User: The target is a bacterial DUF6429 domain-containing protein: MRCDEDKVNDAVLALLMLTAHEEGEFAARAWKGHDWDVLNRLHEKGFIGDPVSKAKSVLLTPAGLAKGRKLFEELFAKPS
The starting binder is a nanobody: QVQLQESGGGLVQPGGSLRLSCAASGFPVSSYQMSWVRQAPGEGREWVSSILPGDGYTWYADSVKGRFTIARDNVKNTLYLLMDSLKSDDTAVYYCAKLEEDEDGPWRFYWGQGTQVTVSS

The two are predicted to dock like this:
Amino acid sequence: MRCDEDKVNDAVLALLMLTAHEEGEFAARAWKGHDWDVLNRLHEKGFIGDPVSKAKSVLLTPAGLAKGRKLFEELFAKPS
Amino acid sequence: QVQLQESGGGLVQPGGSLRLSCAASGFPVSSYQMSWVRQAPGEGREWVSSILPGDGYTWYADSVKGRFTIARDNVKNTLYLLMDSLKSDDTAVYYCAKLEEDEDGPWRFYWGQGTQVTVSS
């Protein structure tokens, strides 16, 4: 399947917001229920912690949390 | 022990430039995601920029993109924030932050004491 990897990365980062938990001021955790290649790319770009771990969740870094919230609003929030 | 000490703040006119430094000890800055965070008077903290371990890939908040540059010197074990085209909105205490993640455990930030940047005419 040919796809725009950047759009896929954005969609998955936005979807991680649905399971954001243990939220601090600048970071949170989210569940790993997504494609491994996408998670690796998000990690390489600095938006999440290393998905290769024993945890069922990944860290959303400060950049990842900020961008994910913006993308969630753009892609999924109802217009006001 | 992890220690972070920010310096380089000061009073500057709008349009001016500053370079902030964060001397780190107890860990190599190249091995962790390092960030700058700022807090303006009476406001919450705002993430400014981050640099990744290894390759040093960088990210910026929209409010500073194109004006600020995060960098590190692995030999001096020091993080920098180069600030250009400063605006009054940039007035804040700037903190250097180290992100640490435990496998299966809580994550945490280590912070320095901060350095004051004041942009006023």
Where does it sit?

Expert: Its framework covers target Phe26 and Pro62, CDR1 meets target Thr61, and CDR2 lies against target Lys45 to Phe47. CDR3 reaches across target strand residues Arg29 and Leu59 to the neighbouring loops. Numbering is sequential along each chain, with no antibody scheme. All structures and binding effects here are computed rather than measured. Each design is compared with the template, meaning the best design so far.

User: If we make Gln33Thr/Glu103Asp/Trp107Tyr in the binder, do we lose affinity?

Expert: No, predicted affinity is about the same, so the template stays. Tyr107 adds hydrogen bonds to the target backbone, but Thr33 loses target Thr61, and the shorter Asp103 lets go of target Lys54. Gains and losses may cancel.

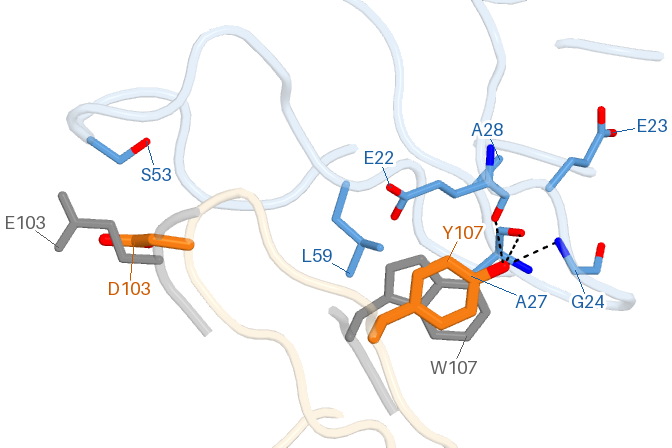
Trp107Tyr and Glu103Asp, with old side chains gray, new ones orange, and target residues including Gly24, Ala27 and Ser53 blue. These views use one predicted model apiece and draw its polar contacts as dashes; only those that persist from model to model count as bonds in the text.

User: Does Gln33Tyr lose or gain affinity relative to the template?

Expert: It gains predicted affinity and becomes the template. Gln33 only rested against target Thr61. Tyr33 lies against target Thr61 and Pro62 and hydrogen-bonds to Thr61 and the Ala63 backbone. A ring tipped with a hydroxyl seems to suit this patch, which offers both nonpolar surface and polar partners.

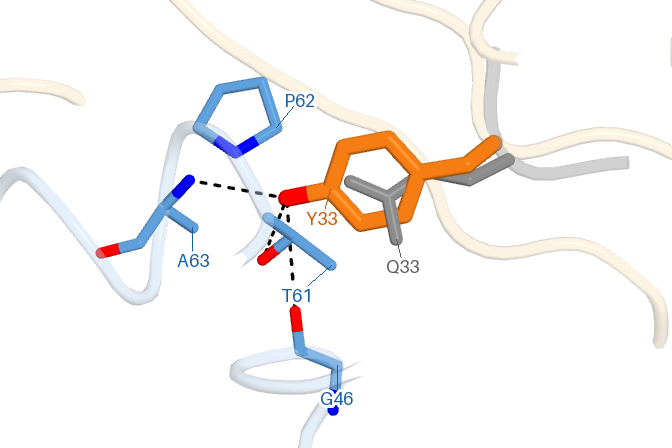
Gln33Tyr beside target Thr61, Pro62 and Ala63.

User: Would Trp107Tyr alone bind better or worse?

Expert: Better in the prediction, and it is carried forward. Trp107 lay against target Gly24, Ala27, Arg29 and Leu59. Tyr107 still covers Ala27 and Leu59 while hydrogen-bonding to the target backbone at Glu22, Gly24 and Ala27. Those bonds probably help, and the accompanying swaps may have masked the benefit in the first design.

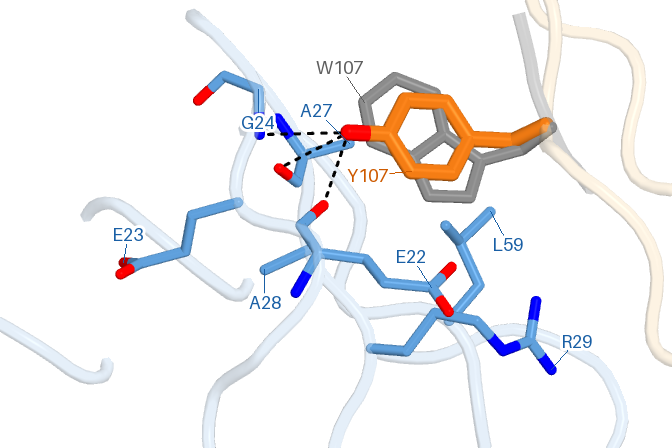
Trp107Tyr among target Glu22, Gly24, Ala27 and Leu59.

User: If we make Tyr33Ile/Tyr107Glu, do we lose affinity?

Expert: Yes, predicted affinity falls sharply, so both tyrosines stay. The binder cannot be placed with confidence, leaving its new contacts unknown. Removing two rings that both packed and hydrogen-bonded is a plausible cause, though their shares can't be separated.

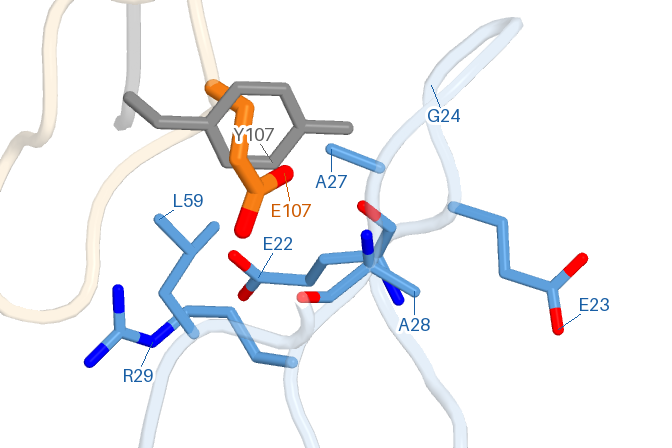
Tyr107Glu with target Ala27, Arg29 and Leu59.

User: Does Leu52Asn lose or gain affinity?

Expert: It loses predicted affinity and is dropped. Leu52 nestled against target Lys45 and Gly46, whereas Asn52 makes a hydrogen bond to the Lys45 backbone. That bond may not repay the lost packing and the cost of taking an amide out of water.

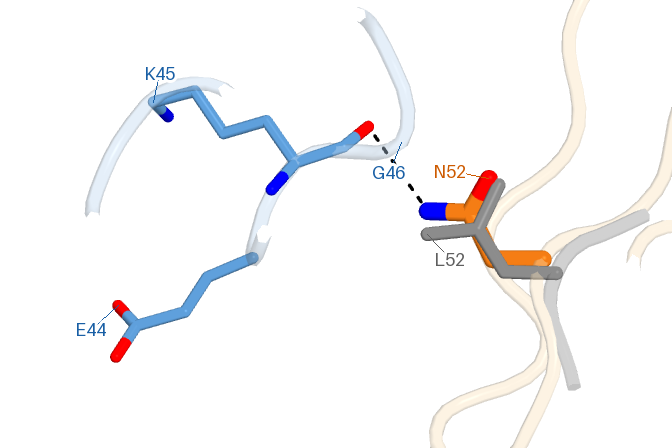
Leu52Asn near target Glu44, Lys45 and Gly46.

User: Would Asp104Tyr bind better or worse?

Expert: Neither; predicted binding is about the same, and the template is unchanged. Asp104 only grazed target Ala55. Tyr104 leans on target Lys54 and hydrogen-bonds to it, and binder Glu103 gains a salt bridge to that lysine. Binder Arg45, however, loses a hydrogen bond to target Glu25. Extra contacts need not bring a net gain.

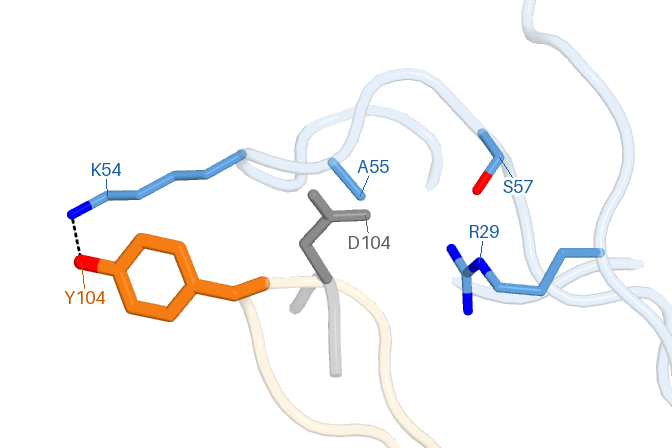
Asp104Tyr near target Lys54 and Ala55.

User: If we pair that swap as Tyr57Ile/Asp104Tyr, do we lose affinity?

Expert: No, we are predicted to gain it, and both swaps enter the template. Tyr104 and binder Glu103 again engage target Lys54. Tyr57 had no stable contact, and Ile57 merely brushes target Glu44 and Lys45. Since Asp104Tyr alone is neutral, Tyr57Ile appears to make the difference, by itself or in combination, though its contacts hardly explain why.

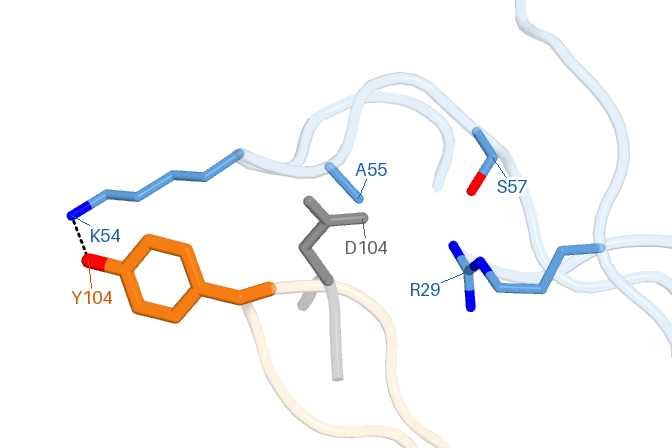
Asp104Tyr with target Arg29, Lys54, Ala55 and Ser57.

User: Does Tyr104Val/Tyr107Glu lose or gain affinity?

Expert: It loses affinity in the prediction, so the template holds. Val104 and binder Glu103 both lose target Lys54. Glu107 gives up the tyrosine's backbone hydrogen bonds and forms a salt bridge with target Arg29, but binder Glu101 loses its own bridge to that arginine. The new charge pair seems only to replace an existing one.

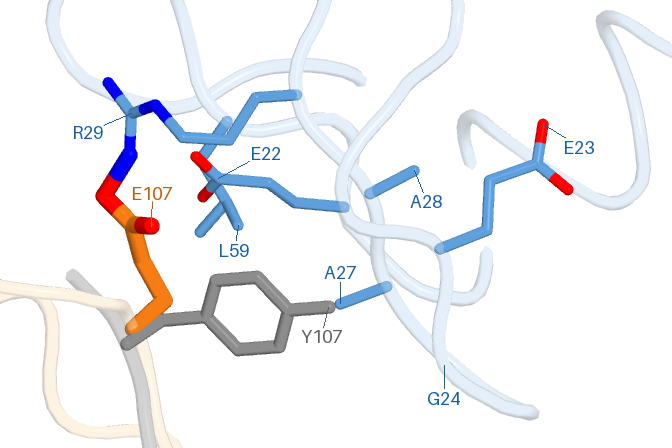
Tyr107Glu beside target Gly24, Arg29 and Leu59.

User: Would Ser35Glu/Pro106Asn bind better or worse?

Expert: Better, as modelled, and both are kept. Ser35 scarcely reached target Pro62, while the longer Glu35 settles against it. Binder Leu99 now meets Pro62 too, and binder Tyr33 shifts its hydrogen bonding to the target Ile48 backbone. Position 106 has no stable contact before or after, although replacing proline could relax the loop. Either swap might be responsible.

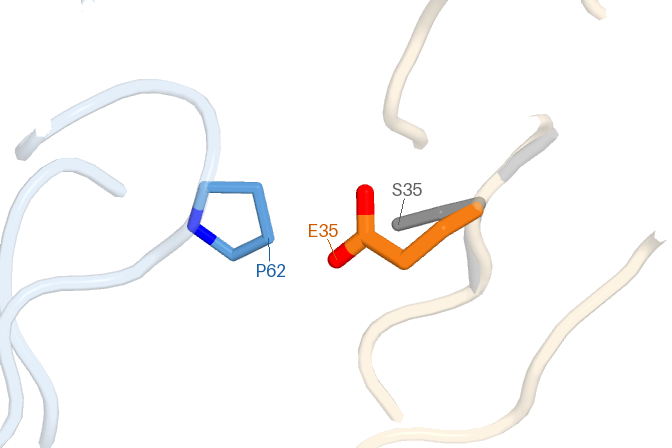
Ser35Glu beside target Pro62.

User: If we make Ser30Asp, do we lose affinity?

Expert: No, predicted affinity is kept, but the swap isn't adopted. Neither serine nor aspartate holds a contact with the target, which probably explains why the added charge matters little.

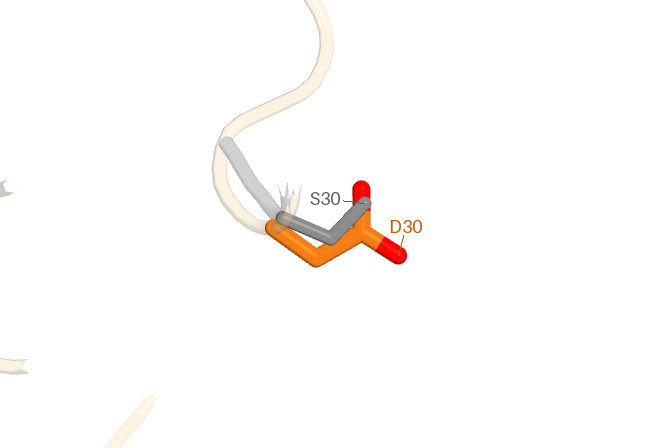
Ser30Asp, with no target residue close enough to draw.

User: Does Tyr33Val/Gly105Glu lose or gain affinity?

Expert: It loses a great deal of predicted affinity and is discarded. Glu105 keeps glycine's backbone bond to target Arg29, adds packing against Arg29 and Ala55, and hydrogen-bonds to target Ser57. Val33, however, loses both target Thr61 and Ile48. The missing tyrosine is the likelier cause, though it isn't tested separately.

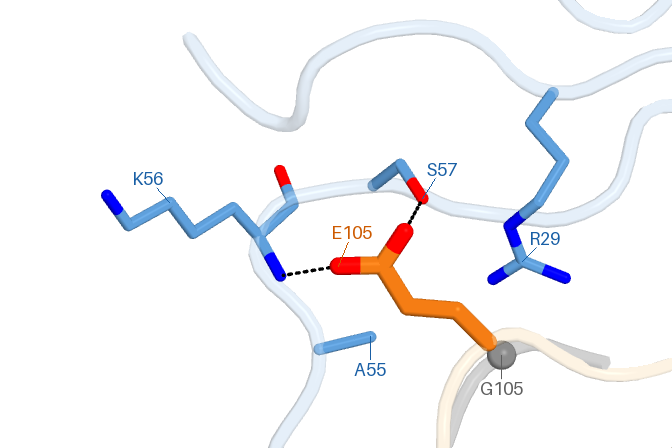
Gly105Glu among target Arg29, Ala55 and Ser57.

User: Would Glu35Ile/Leu99Phe bind better or worse?

Expert: About the same by prediction, so the template stands. Ile35 meets target Pro62 as glutamate did, suggesting that this contact needs no charge. The larger Phe99 adds target Ala27 and Thr61, but binder Tyr107 loses its packing against target Ala28 and Arg29, and Tyr33 returns to its earlier hydrogen bonds. The bulk seems mainly to redistribute contacts.

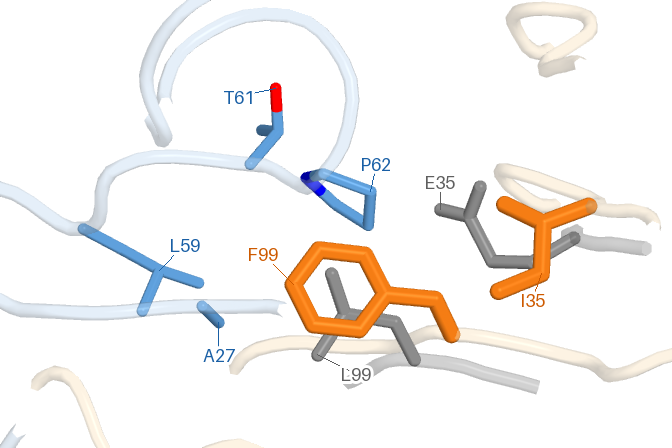
Leu99Phe and Glu35Ile with target Ala27, Leu59, Thr61 and Pro62.

User: If we make Ser50Ile, do we lose affinity?

Expert: Yes, predicted affinity falls, and Ser50 stays. Serine lightly touches target Pro62 and Ala63, and isoleucine adds only a glancing contact with Thr61. The contacts don't explain the loss; a branched side chain may crowd its neighbours.

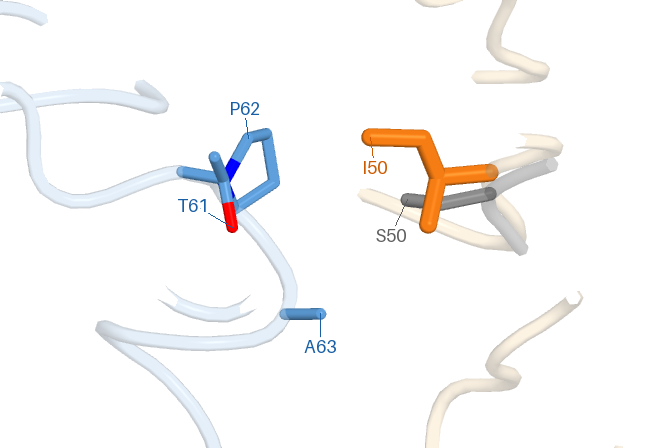
Ser50Ile near target Thr61, Pro62 and Ala63.

User: Does Tyr107His/Phe109Tyr lose or gain affinity?

Expert: It is predicted to lose heavily, and neither swap is kept. His107 retains only target Leu59, with none of tyrosine's backbone hydrogen bonds. Tyr109 keeps target Phe26 but loses Ala27 and Pro62. Both swaps preserve a ring, so exact size and polarity appear to matter at one or both positions.

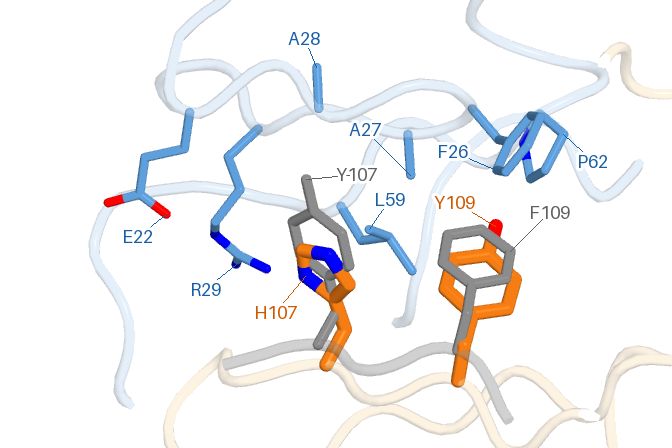
Tyr107His and Phe109Tyr with target Phe26, Ala27, Leu59 and Pro62.

User: Would Leu52Val/Glu101Ile/Gly105Gln bind better or worse?

Expert: Predicted binding is better, and all three join the template. Val52 preserves the contact with target Gly46. Ile101 gives up the salt bridge to target Arg29 but stays against Leu59, a good nonpolar match. Gln105 keeps the backbone bond to Arg29, adds hydrogen bonds to the target backbone at Asp50 and Leu59, and lies against target Ala55 and Val58. That reach may outweigh binder Tyr107 losing its bonds to target Glu22 and Gly24, but no single swap can be credited.

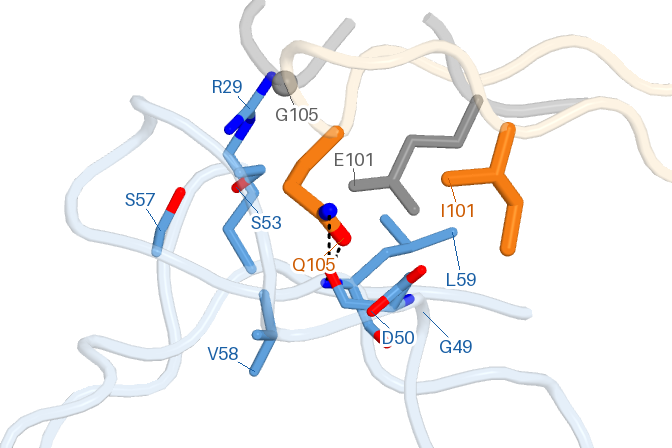
Gly105Gln and Glu101Ile among target Arg29, Asp50, Val58 and Leu59.

User: If we make Leu99Tyr/Ile101Val/Phe109Val, do we lose affinity?

Expert: Yes, computed affinity drops steeply, and the template is retained. Tyr99 moves from target Thr61 to Pro62, Val101 loses target Leu59, and Val109 loses target Phe26 and Pro62. Binder Trp47 also parts from Phe26, and Tyr33 loses its bond to target Ile48. The smaller side chains probably leave gaps in the nonpolar centre.

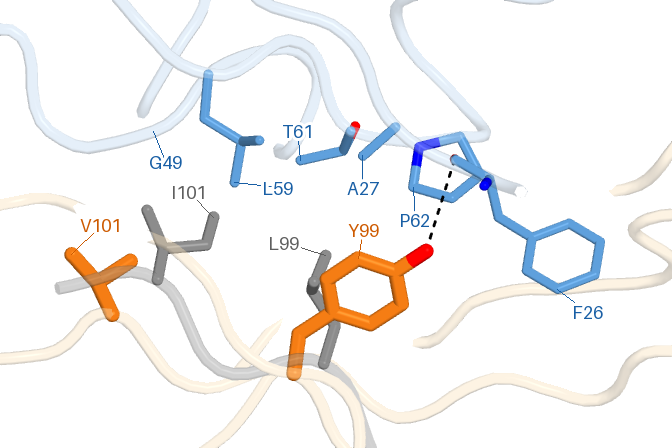
Leu99Tyr and Ile101Val near target Leu59, Thr61 and Pro62.

User: Does Ile57Glu/Gln105Leu lose or gain affinity?

Expert: It loses predicted affinity and is set aside. Glu57 turns a faint contact into a salt bridge with target Lys45. Leu105 still fits against target Ala55 and Val58, but lacks an amide and loses the bonds to the target Asp50 and Leu59 backbone. Those bonds may be worth more than the new bridge, or glutamate may itself suit position 57 poorly.

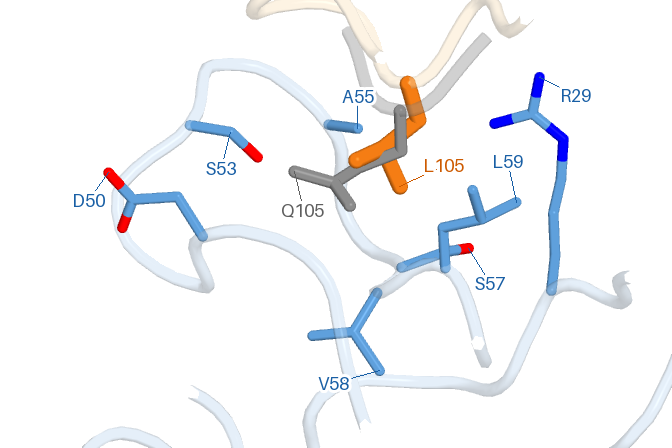
Gln105Leu among target Asp50, Ala55, Val58 and Leu59.

User: Would Tyr33Asp/Tyr104Asp bind better or worse?

Expert: Far worse in the prediction, so the tyrosines remain. Asp33 only skims target Gly46 and Thr61 and loses the hydrogen bond to target Ile48. Asp104 keeps the backbone bond to target Arg29 that Tyr104 made. This points to position 33, where a short, charged side chain is a poor substitute for a ring, although Asp104 may contribute.

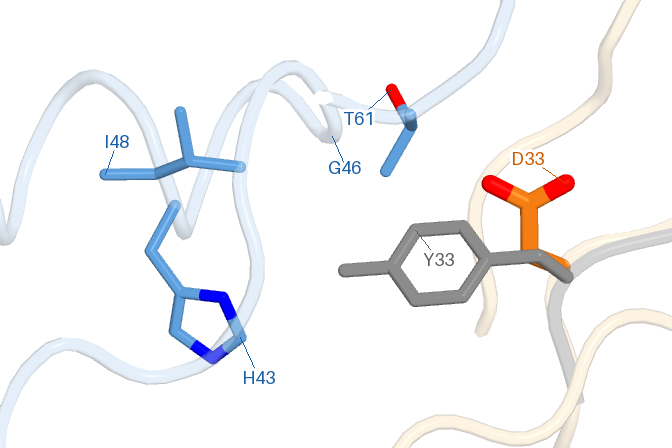
Tyr33Asp near target Gly46, Ile48 and Thr61.

User: Which design is best overall?

Expert: The one carrying Gln33Tyr/Ser35Glu/Leu52Val/Tyr57Ile/Glu101Ile/Asp104Tyr/Gly105Gln/Pro106Asn/Trp107Tyr. It is predicted to bind far better than the start, and its interface is modelled with confidence. Its sequence is: QVQLQESGGGLVQPGGSLRLSCAASGFPVSSYYMEWVRQAPGEGREWVSSIVPGDGITWYADSVKGRFTIARDNVKNTLYLLMDSLKSDDTAVYYCAKLEIDEYQNYRFYWGQGTQVTVSS

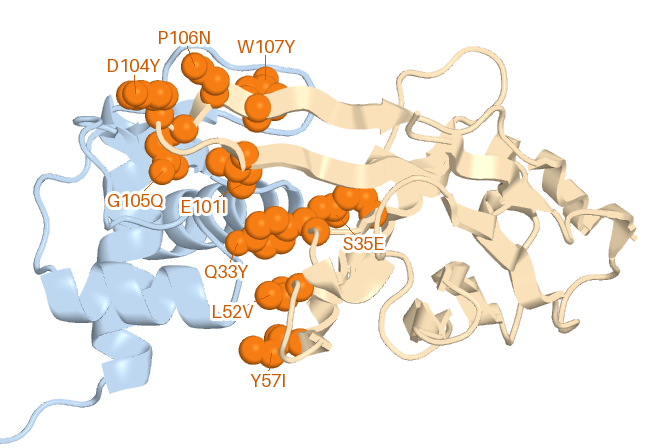
The whole final complex, with the target pale blue, the binder pale orange and side chains that differ from the start as orange spheres.

User: What does this target want from a binder?

Expert: The predictions favor a well-filled nonpolar centre. Binder Val37, Trp47, Phe109 and Trp111 gather around target Phe26, while Leu99 and Ile101 cover target Thr61 and Leu59, and position 35 is long enough to reach target Pro62. Binder Arg45 and Asp62 add salt bridges to target Glu25 and Lys70, though no swap tests them.

They also favor side chains that can both pack and hydrogen-bond to the target backbone. Tyrosines at binder positions 33 and 107 have the clearest support, each from a single swap. Glutamine at 105 fits the same pattern, but only on evidence from combined swaps. In CDR2, they favor leucine or valine over asparagine at 52, serine over isoleucine at 50, and isoleucine at 57 alongside Tyr104.

The main thing to avoid is replacing binder Tyr33, Tyr107 or Phe109, since every large predicted loss involves at least one of them. A new salt bridge is no guarantee either: the designs that add one through Glu57 or Glu107 also give up hydrogen bonds to the target backbone, and both are predicted to bind worse.